Client: The target is primosomal replication protein N from Betaproteobacteria: MTPDADAAAERTSGTGGSNRVRLAGRLIERDALRQTPAGIDVIAFRVLHESQAMEAGGQREVRAEVDAVAFEGQARLLAGCGLDTALAVEGFLCARSRRSKRLVLHVTKLEFSEGD

The starting antibody Fv, numbered sequentially along each chain, is: VH: EVQLLESGGGLVQPGGSLRLSCAASGFTVDEYKMSWVRQAPGKGLEWVSSIYGFDGAIYYADSVKGRFTISRDNSKNTLYLQMNSLRAEDTAVYYCARLLYILYRRPGDEPVWGQGTTVTVSS VL: QAVLTQPASLSASPGASASLTCTLRSGINVGGYKIYWYQQKPGSPPQYLLRYMTDLVKQQGSGVPSRFSGSKDASANAGILLISGLQSEDEADYYCMIDYGDDTVFGGGTKLTVL

Predicted starting complex, target first:
Amino acid sequence: MTPDADAAAERTSGTGGSNRVRLAGRLIERDALRQTPAGIDVIAFRVLHESQAMEAGGQREVRAEVDAVAFEGQARLLAGCGLDTALAVEGFLCARSRRSKRLVLHVTKLEFSEGD
Amino acid sequence: EVQLLESGGGLVQPGGSLRLSCAASGFTVDEYKMSWVRQAPGKGLEWVSSIYGFDGAIYYADSVKGRFTISRDNSKNTLYLQMNSLRAEDTAVYYCARLLYILYRRPGDEPVWGQGTTVTVSS
Amino acid sequence: QAVLTQPASLSASPGASASLTCTLRSGINVGGYKIYWYQQKPGSPPQYLLRYMTDLVKQQGSGVPSRFSGSKDASANAGILLISGLQSEDEADYYCMIDYGDDTVFGGGTKLTVL
């Protein structure tokens, strides 16, 4: 039994499908830690992902810069880490605002690499 | 074409009030970090206040807290600065600015400034 | 102590280079901050030049000549605006800016004279 079986079933019941992104990379840019109007710590940052993937019968280099936001304890951890820190993020993609087509990764899980 | 146009400046006595407006075009104010920045005659730039598009957070310089109120009207795409209890040291050109925050950067986005509106506080 | 300190003035000859510094207060490390640069000519609003975080994370303003560039000097705890090949129209006031906590902070400005 996996702990996420019920979560997968719930995603299909009128929600329009799953929205989960996992990405490993390096912290390349970060704005200052600040607070929402409700007093919740928030930080905006950018992750650089580099890898290789198979696409259309060929291997290609993958490079992506992803804008992200984190809240509360994760925001405070990011505020304290140095640029170029290796990390993995998981979260959901959301529009910047209801009127924007630009996407932001809302981070729900954050892990730092254990070593080099 | 991104443009910012300030209005509402003028001559006012100490203790008086003014409301500045900044009409924006070419972008939506609620999607950006919008700011007021002032410049006293012969002096440098001084940040006054900002409102964030992401969460609506509002910040003020210590010199204006409790006296100035930033706001926006999204239906009119306009930024405001209500200035109360004005003092002689508030005399400046007031600029509306679209400043950047990571969440609101598109390729090619950059800070944009209006032409400014002059506030003179004098007896 | 001011958060950002700029020299009040700097002079350089046409064709030479000018290196404008923006020094962060002791206890604030320049490596953690994006440095924005603005040019202001008399009677005009400021105009955006560029921003610099690292050599890989930077952006040149639209229409800003490549002879304007940003960098950081970690040993001086400073952001740097380099203007090479100076021209007479580069004579202006130059401001640096950072976001610092909840505040946006400007330096005091440097008046660049091209003689």

Consultant: All structures and binding outcomes here are predictions, with no experiment behind them.

Client: Is the H:Ile102Tyr/L:Lys34Arg variant worse at binding than the start?

Consultant: Yes, it is predicted to be far worse. H:Ile102 rests against target Asp31 and Ala44, while L:Lys34 forms salt bridges with target Glu29 and Asp31. The variant has no reliable pose. Tyrosine may be too bulky, but neither edit is isolated.

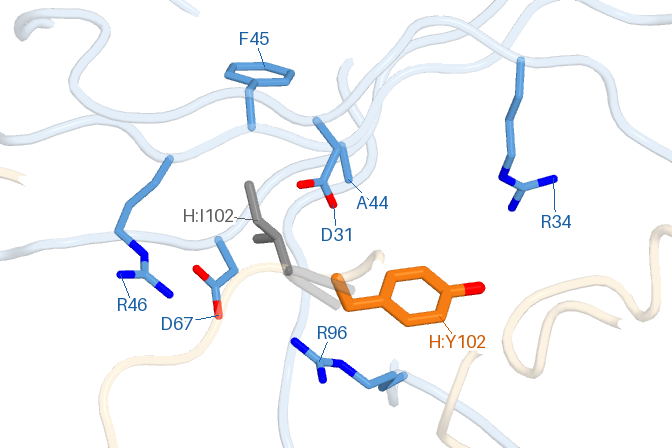
H:Ile102Tyr near target Asp31, Ala44 and Phe45, with the old side chain gray, the new one orange and target residues blue. Each close-up shows one of several predicted models, with close polar atoms joined by dashes; only those that persist from model to model count as bonds in the text.

Client: Does H:Arg105Lys do anything to binding at all?

Consultant: Not really, it is predicted to be neutral. This CDR-H3 arginine pairs with target Glu29 but sits near the positive target Arg46. Lysine only grazes Arg46, so lost attraction and eased repulsion may cancel.

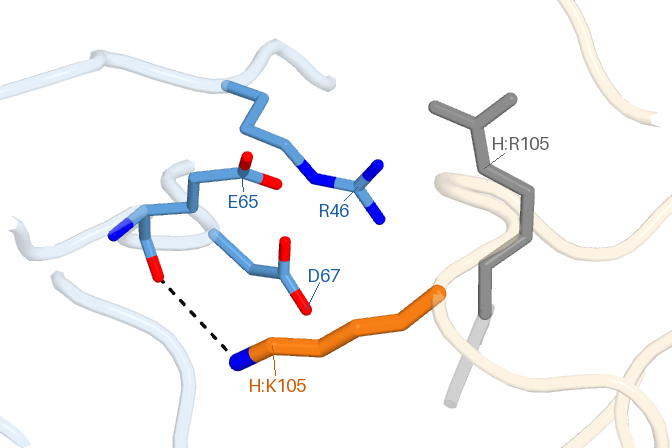
H:Arg105Lys near target Arg46, Glu65 and Asp67, with the parent overlaid on the new pose.

Client: How does L:Asp99Val affect recognition of the target?

Consultant: Predicted recognition suffers badly. This CDR-L3 aspartate only brushes target Ala32, yet the variant cannot be placed confidently. That contact does not explain the loss.

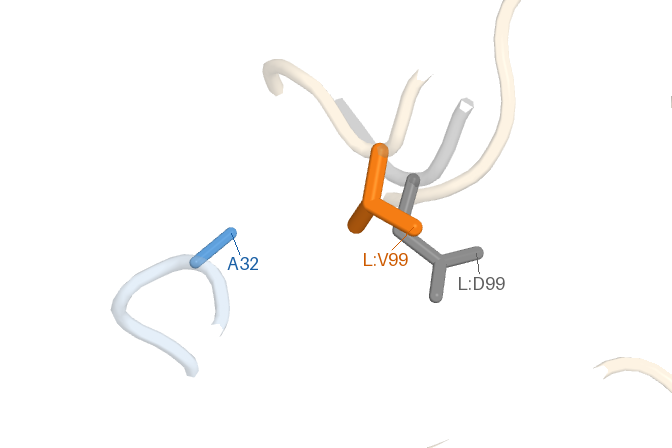
L:Asp99Val beside target Ala32.

Client: Is H:Tyr101Arg likely to strengthen binding?

Consultant: No, it is expected to weaken it. The CDR-H3 tyrosine lightly touches target Asp31, and arginine leaves the pose uncertain. A nearby acid is apparently not enough to make a positive charge welcome.

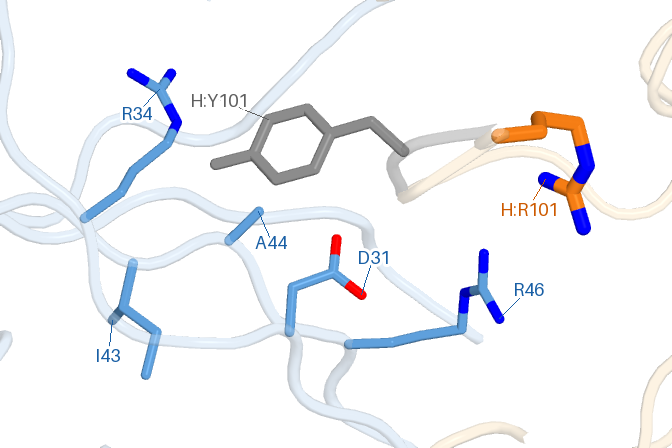
H:Tyr101Arg near target Asp31, Arg34 and Arg46.

Client: Would H:Tyr32Asp/H:Tyr52Asp compromise the binder's hold?

Consultant: Yes, severely, in the prediction. H:Tyr32 skims target Arg96 and Arg102, and H:Tyr52 lies against target Arg34. Aspartates look complementary, yet no dependable pose emerges. One or both rings may matter more than added charge.

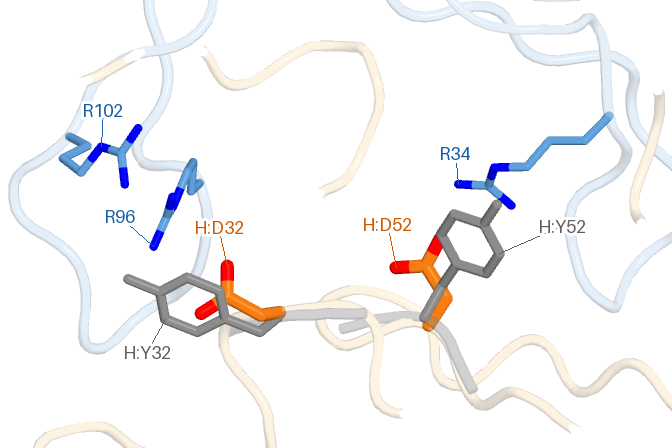
H:Tyr32Asp/H:Tyr52Asp overlaid on the parent's pose, near target Arg34, Arg96 and Arg102.

Client: Is L:Met53Leu likely to hurt the interaction?

Consultant: No, it is predicted to help, and this becomes the parent. In CDR-L2, leucine keeps methionine's contact with target Leu83 and also reaches target Glu29. Its branched shape may fit better, although H:Asp30 loses its salt bridge to target Arg99.

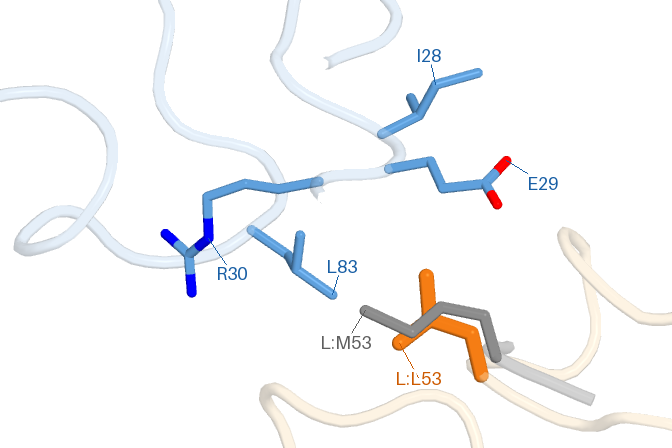
L:Met53Leu near target Ile28, Glu29 and Leu83.

Client: Is the H:Glu31Asp/L:Asn29Ser variant worse at binding than this parent?

Consultant: No, it is computed to be equivalent, so the parent stays. Either acid at H:31 hydrogen-bonds to target Ser97, and neither residue at L:29 makes lasting target contact.

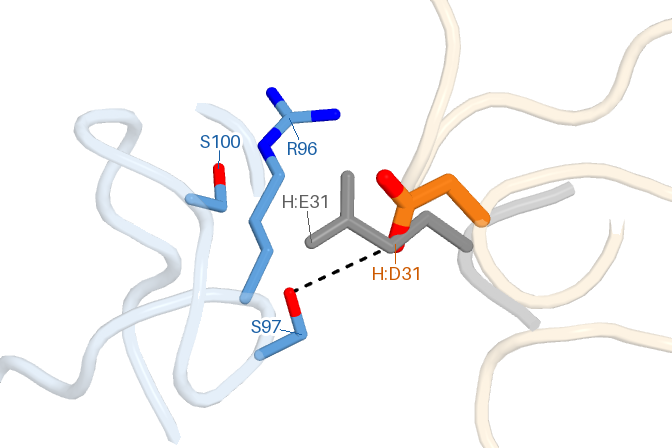
H:Glu31Asp near target Arg96, Ser97 and Ser100.

Client: Does L:Val57Tyr do anything to binding?

Consultant: Yes, it greatly weakens predicted binding. This CDR-L2 valine nestles against target Ile28 and Glu29. Tyrosine yields no trustworthy pose, perhaps because its ring lacks room.

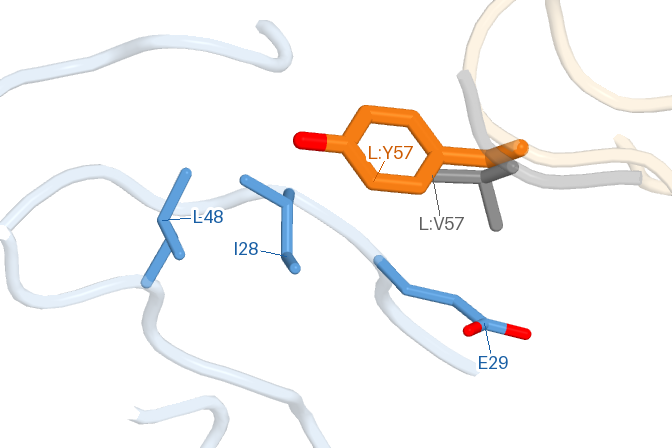
L:Val57Tyr near target Ile28, Glu29 and Leu48.

Client: What does H:Tyr104Asp/H:Arg105Tyr do to recognition?

Consultant: Predicted recognition improves greatly, and both edits carry forward. Where H:Tyr104 only grazes target Arg96 and Arg102, aspartate forms a salt bridge with Arg96. H:Tyr105 trades the salt bridge with target Glu29 for a hydrogen bond and removes a positive charge beside target Arg46. H:Asp30 also regains target Arg99. A less positive CDR-H3 plausibly suits this arginine-rich surface, though neither edit can take sole credit.

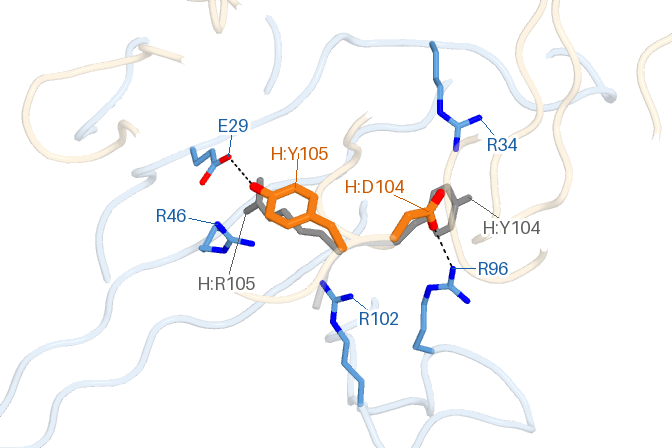
H:Tyr104Asp/H:Arg105Tyr among target Glu29, Arg46, Arg96 and Arg102.

Client: Is L:Leu53Ile/L:Asp102Glu likely to strengthen binding?

Consultant: Yes, that is the prediction, and this becomes the parent. L:Ile53 makes lighter contact than leucine, just brushing target Ile28 and Leu83, while the longer L:Glu102 settles against target Arg34, which aspartate only skims. New hydrogen bonds link H:Tyr105 to target Arg46, and the backbones of H:Asp104 and L:Gly32 to target Arg102 and Arg30, respectively. Glutamate's reach may help, but the edits are not separated.

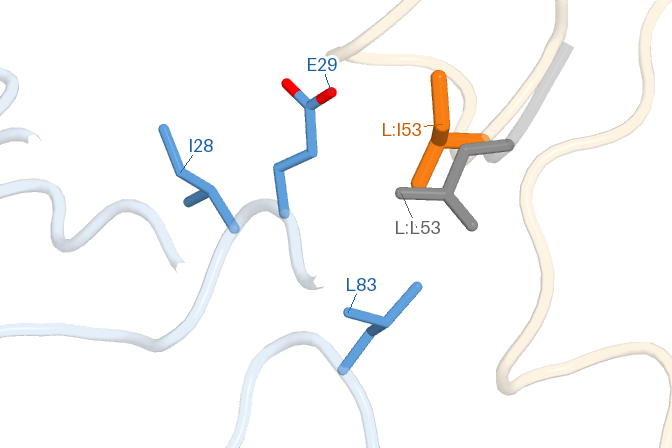
L:Leu53Ile near target Ile28, Glu29 and Leu83.

Client: Would L:Gly32Asp/L:Lys34Arg compromise the hold?

Consultant: Yes, the modelled hold loosens. In CDR-L1, arginine keeps the salt bridges to target Glu29 and Asp31, and aspartate adds a hydrogen bond to the backbone of target Leu83. The cost may lie elsewhere, as H:Tyr59 and H:Asp104 lose hydrogen bonds to target Arg34 and Arg102, respectively.

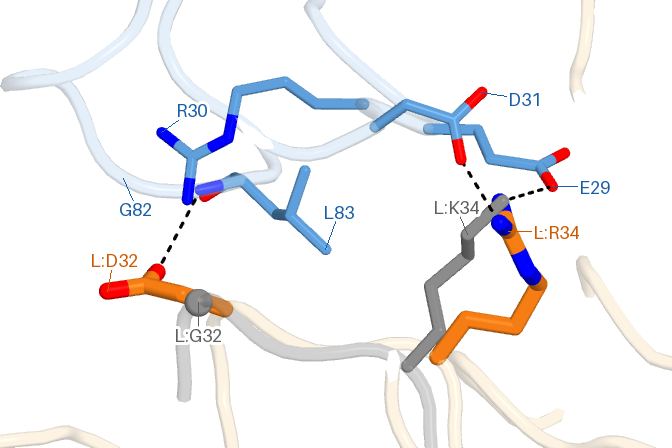
L:Gly32Asp/L:Lys34Arg near target Glu29, Arg30, Asp31 and Leu83.

Client: Is L:Val57Ala likely to hurt the interaction?

Consultant: No, the predicted interaction stays about the same, and valine is retained. Alanine gives up most of the contact with target Ile28 and Glu29, while L:Ile53 now meets Glu29. This position seems to tolerate shrinking better than enlargement.

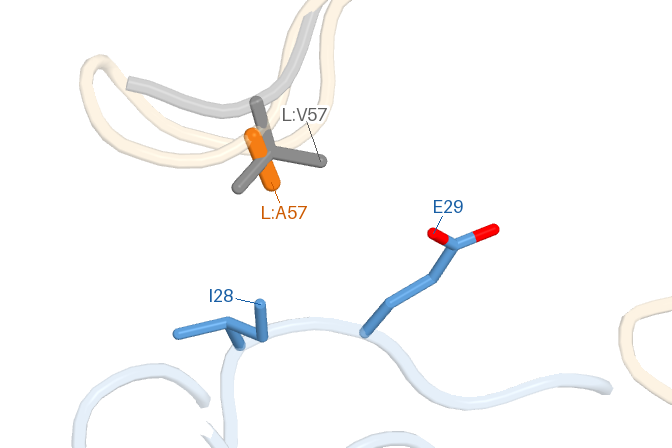
L:Val57Ala beside target Ile28 and Glu29.

Client: Is the H:Glu31Tyr variant worse at binding than the parent?

Consultant: No, it is predicted to be equivalent, and the parent stands. Tyrosine gives up a salt bridge with target Arg99 but leans on target Arg96 and hydrogen-bonds to target Arg102, apparently an even trade for CDR-H1.

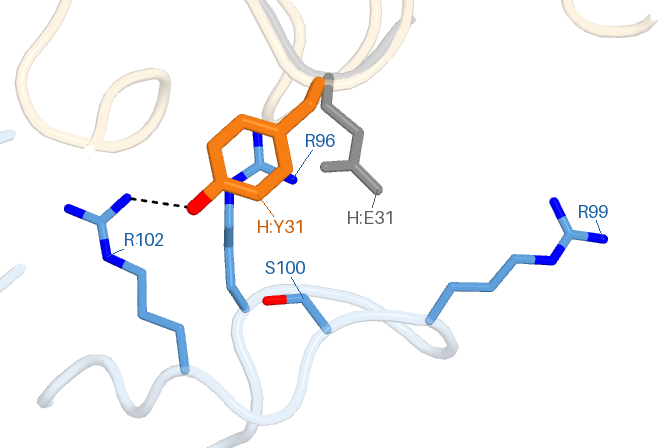
H:Glu31Tyr near target Arg96, Arg99 and Arg102.

Client: Does H:Tyr52Gly/L:Gly31Glu do anything to binding?

Consultant: Yes, it sharply weakens computed binding. Glycine removes the ring lying against target Arg34. Its CDR-H2 neighbours H:Asp55 and H:Ala57 lose target Pro37, and H:Tyr59 loses its hydrogen bond to Arg34. L:31 only grazes target Leu83 either way, so the missing ring is the likelier cause, though unproven.

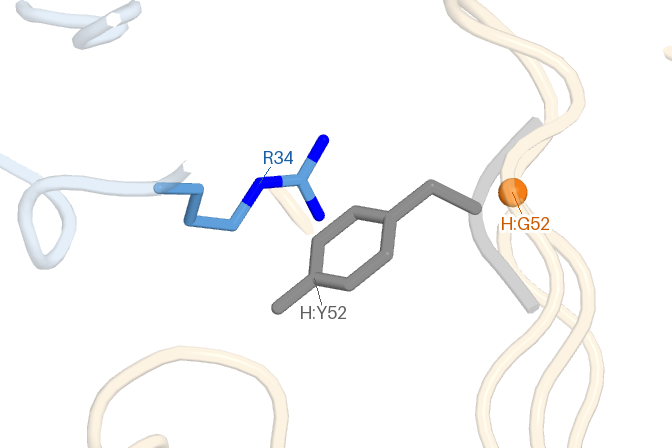
H:Tyr52Gly beside target Arg34.

Client: How does H:Ile102Asn/H:Leu103Val affect recognition?

Consultant: Predicted recognition suffers greatly. H:Ile102 fits among target Glu29, Arg30, Asp31, Ala44, Phe45 and Asp67, whereas polar asparagine keeps only Asp31 and Ala44. The shorter H:Val103 no longer reaches target Val69, and both positions lose backbone hydrogen bonds to target Arg102. Together they probably underfill the centre of the interface.

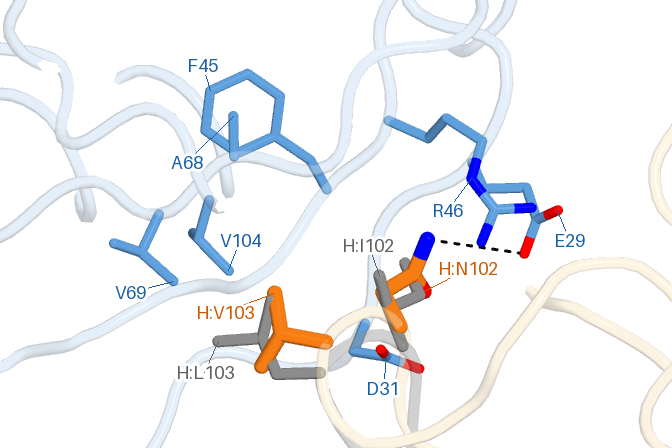
H:Ile102Asn/H:Leu103Val among target Asp31, Phe45, Val69 and Val104.

Client: Is H:Leu103Ile/L:Thr54Pro likely to strengthen binding?

Consultant: No, it is expected to weaken it. H:Ile103 keeps leucine's contacts with target Ala44, Val69 and Val104, and L:Pro54 still meets target Leu83. Contact with target Ile28 shifts from L:Val57 to L:Leu56. Proline may distort CDR-L2, but the contacts offer no clear explanation.

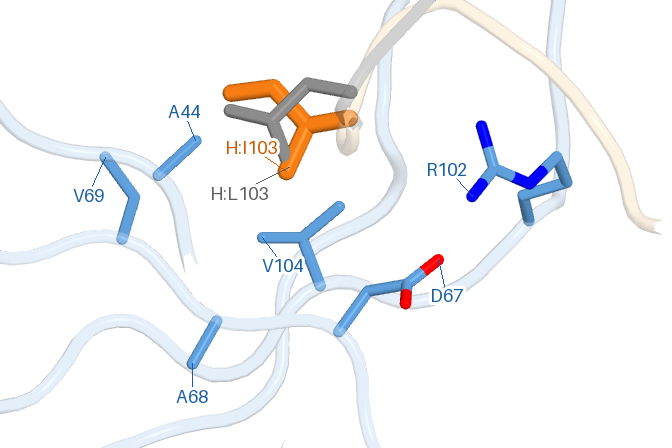
H:Leu103Ile among target Ala44, Val69 and Val104.

Client: Which design is best overall?

Consultant: The one carrying H:Tyr104Asp/H:Arg105Tyr/L:Met53Ile/L:Asp102Glu, predicted to bind far better than the start: VH: EVQLLESGGGLVQPGGSLRLSCAASGFTVDEYKMSWVRQAPGKGLEWVSSIYGFDGAIYYADSVKGRFTISRDNSKNTLYLQMNSLRAEDTAVYYCARLLYILDYRPGDEPVWGQGTTVTVSS VL: QAVLTQPASLSASPGASASLTCTLRSGINVGGYKIYWYQQKPGSPPQYLLRYITDLVKQQGSGVPSRFSGSKDASANAGILLISGLQSEDEADYYCMIDYGEDTVFGGGTKLTVL

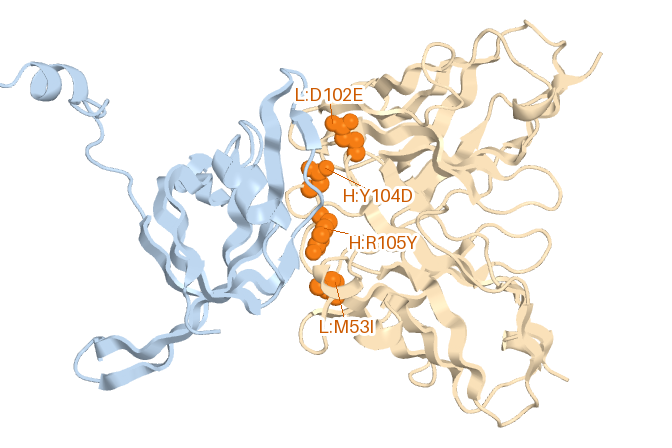
The final complex, with the target pale blue, the binder pale orange and side chains that differ from the start as orange spheres.

Client: What does this target want from a binder?

Consultant: The predictions favor a hydrophobic CDR-H3 centre, with H:Ile102 and H:Leu103 covering target Ala44, Phe45, Val69 and Val104. Beside it, they favor an acid at H:104 facing target Arg96, together with a neutral tyrosine at H:105 bonding to target Glu29 and Arg46.

Around that centre, the preferred design surrounds target Arg34 with aromatic H:Tyr52, H:Tyr59 and H:Tyr101 and acidic H:Asp55 and L:Glu102. L:Lys34 pairs with target Glu29 and Asp31. A branched aliphatic residue suits L:53 and a small one suits L:57, while H:31 is permissive.

The predictions argue against bulk at L:57, arginine at H:101 and valine at L:99. Paired edits also caution against disturbing H:Ile102, H:Leu103 or L:Lys34, or removing the H:Tyr52 ring, even for an acid that seems to match the target's charge.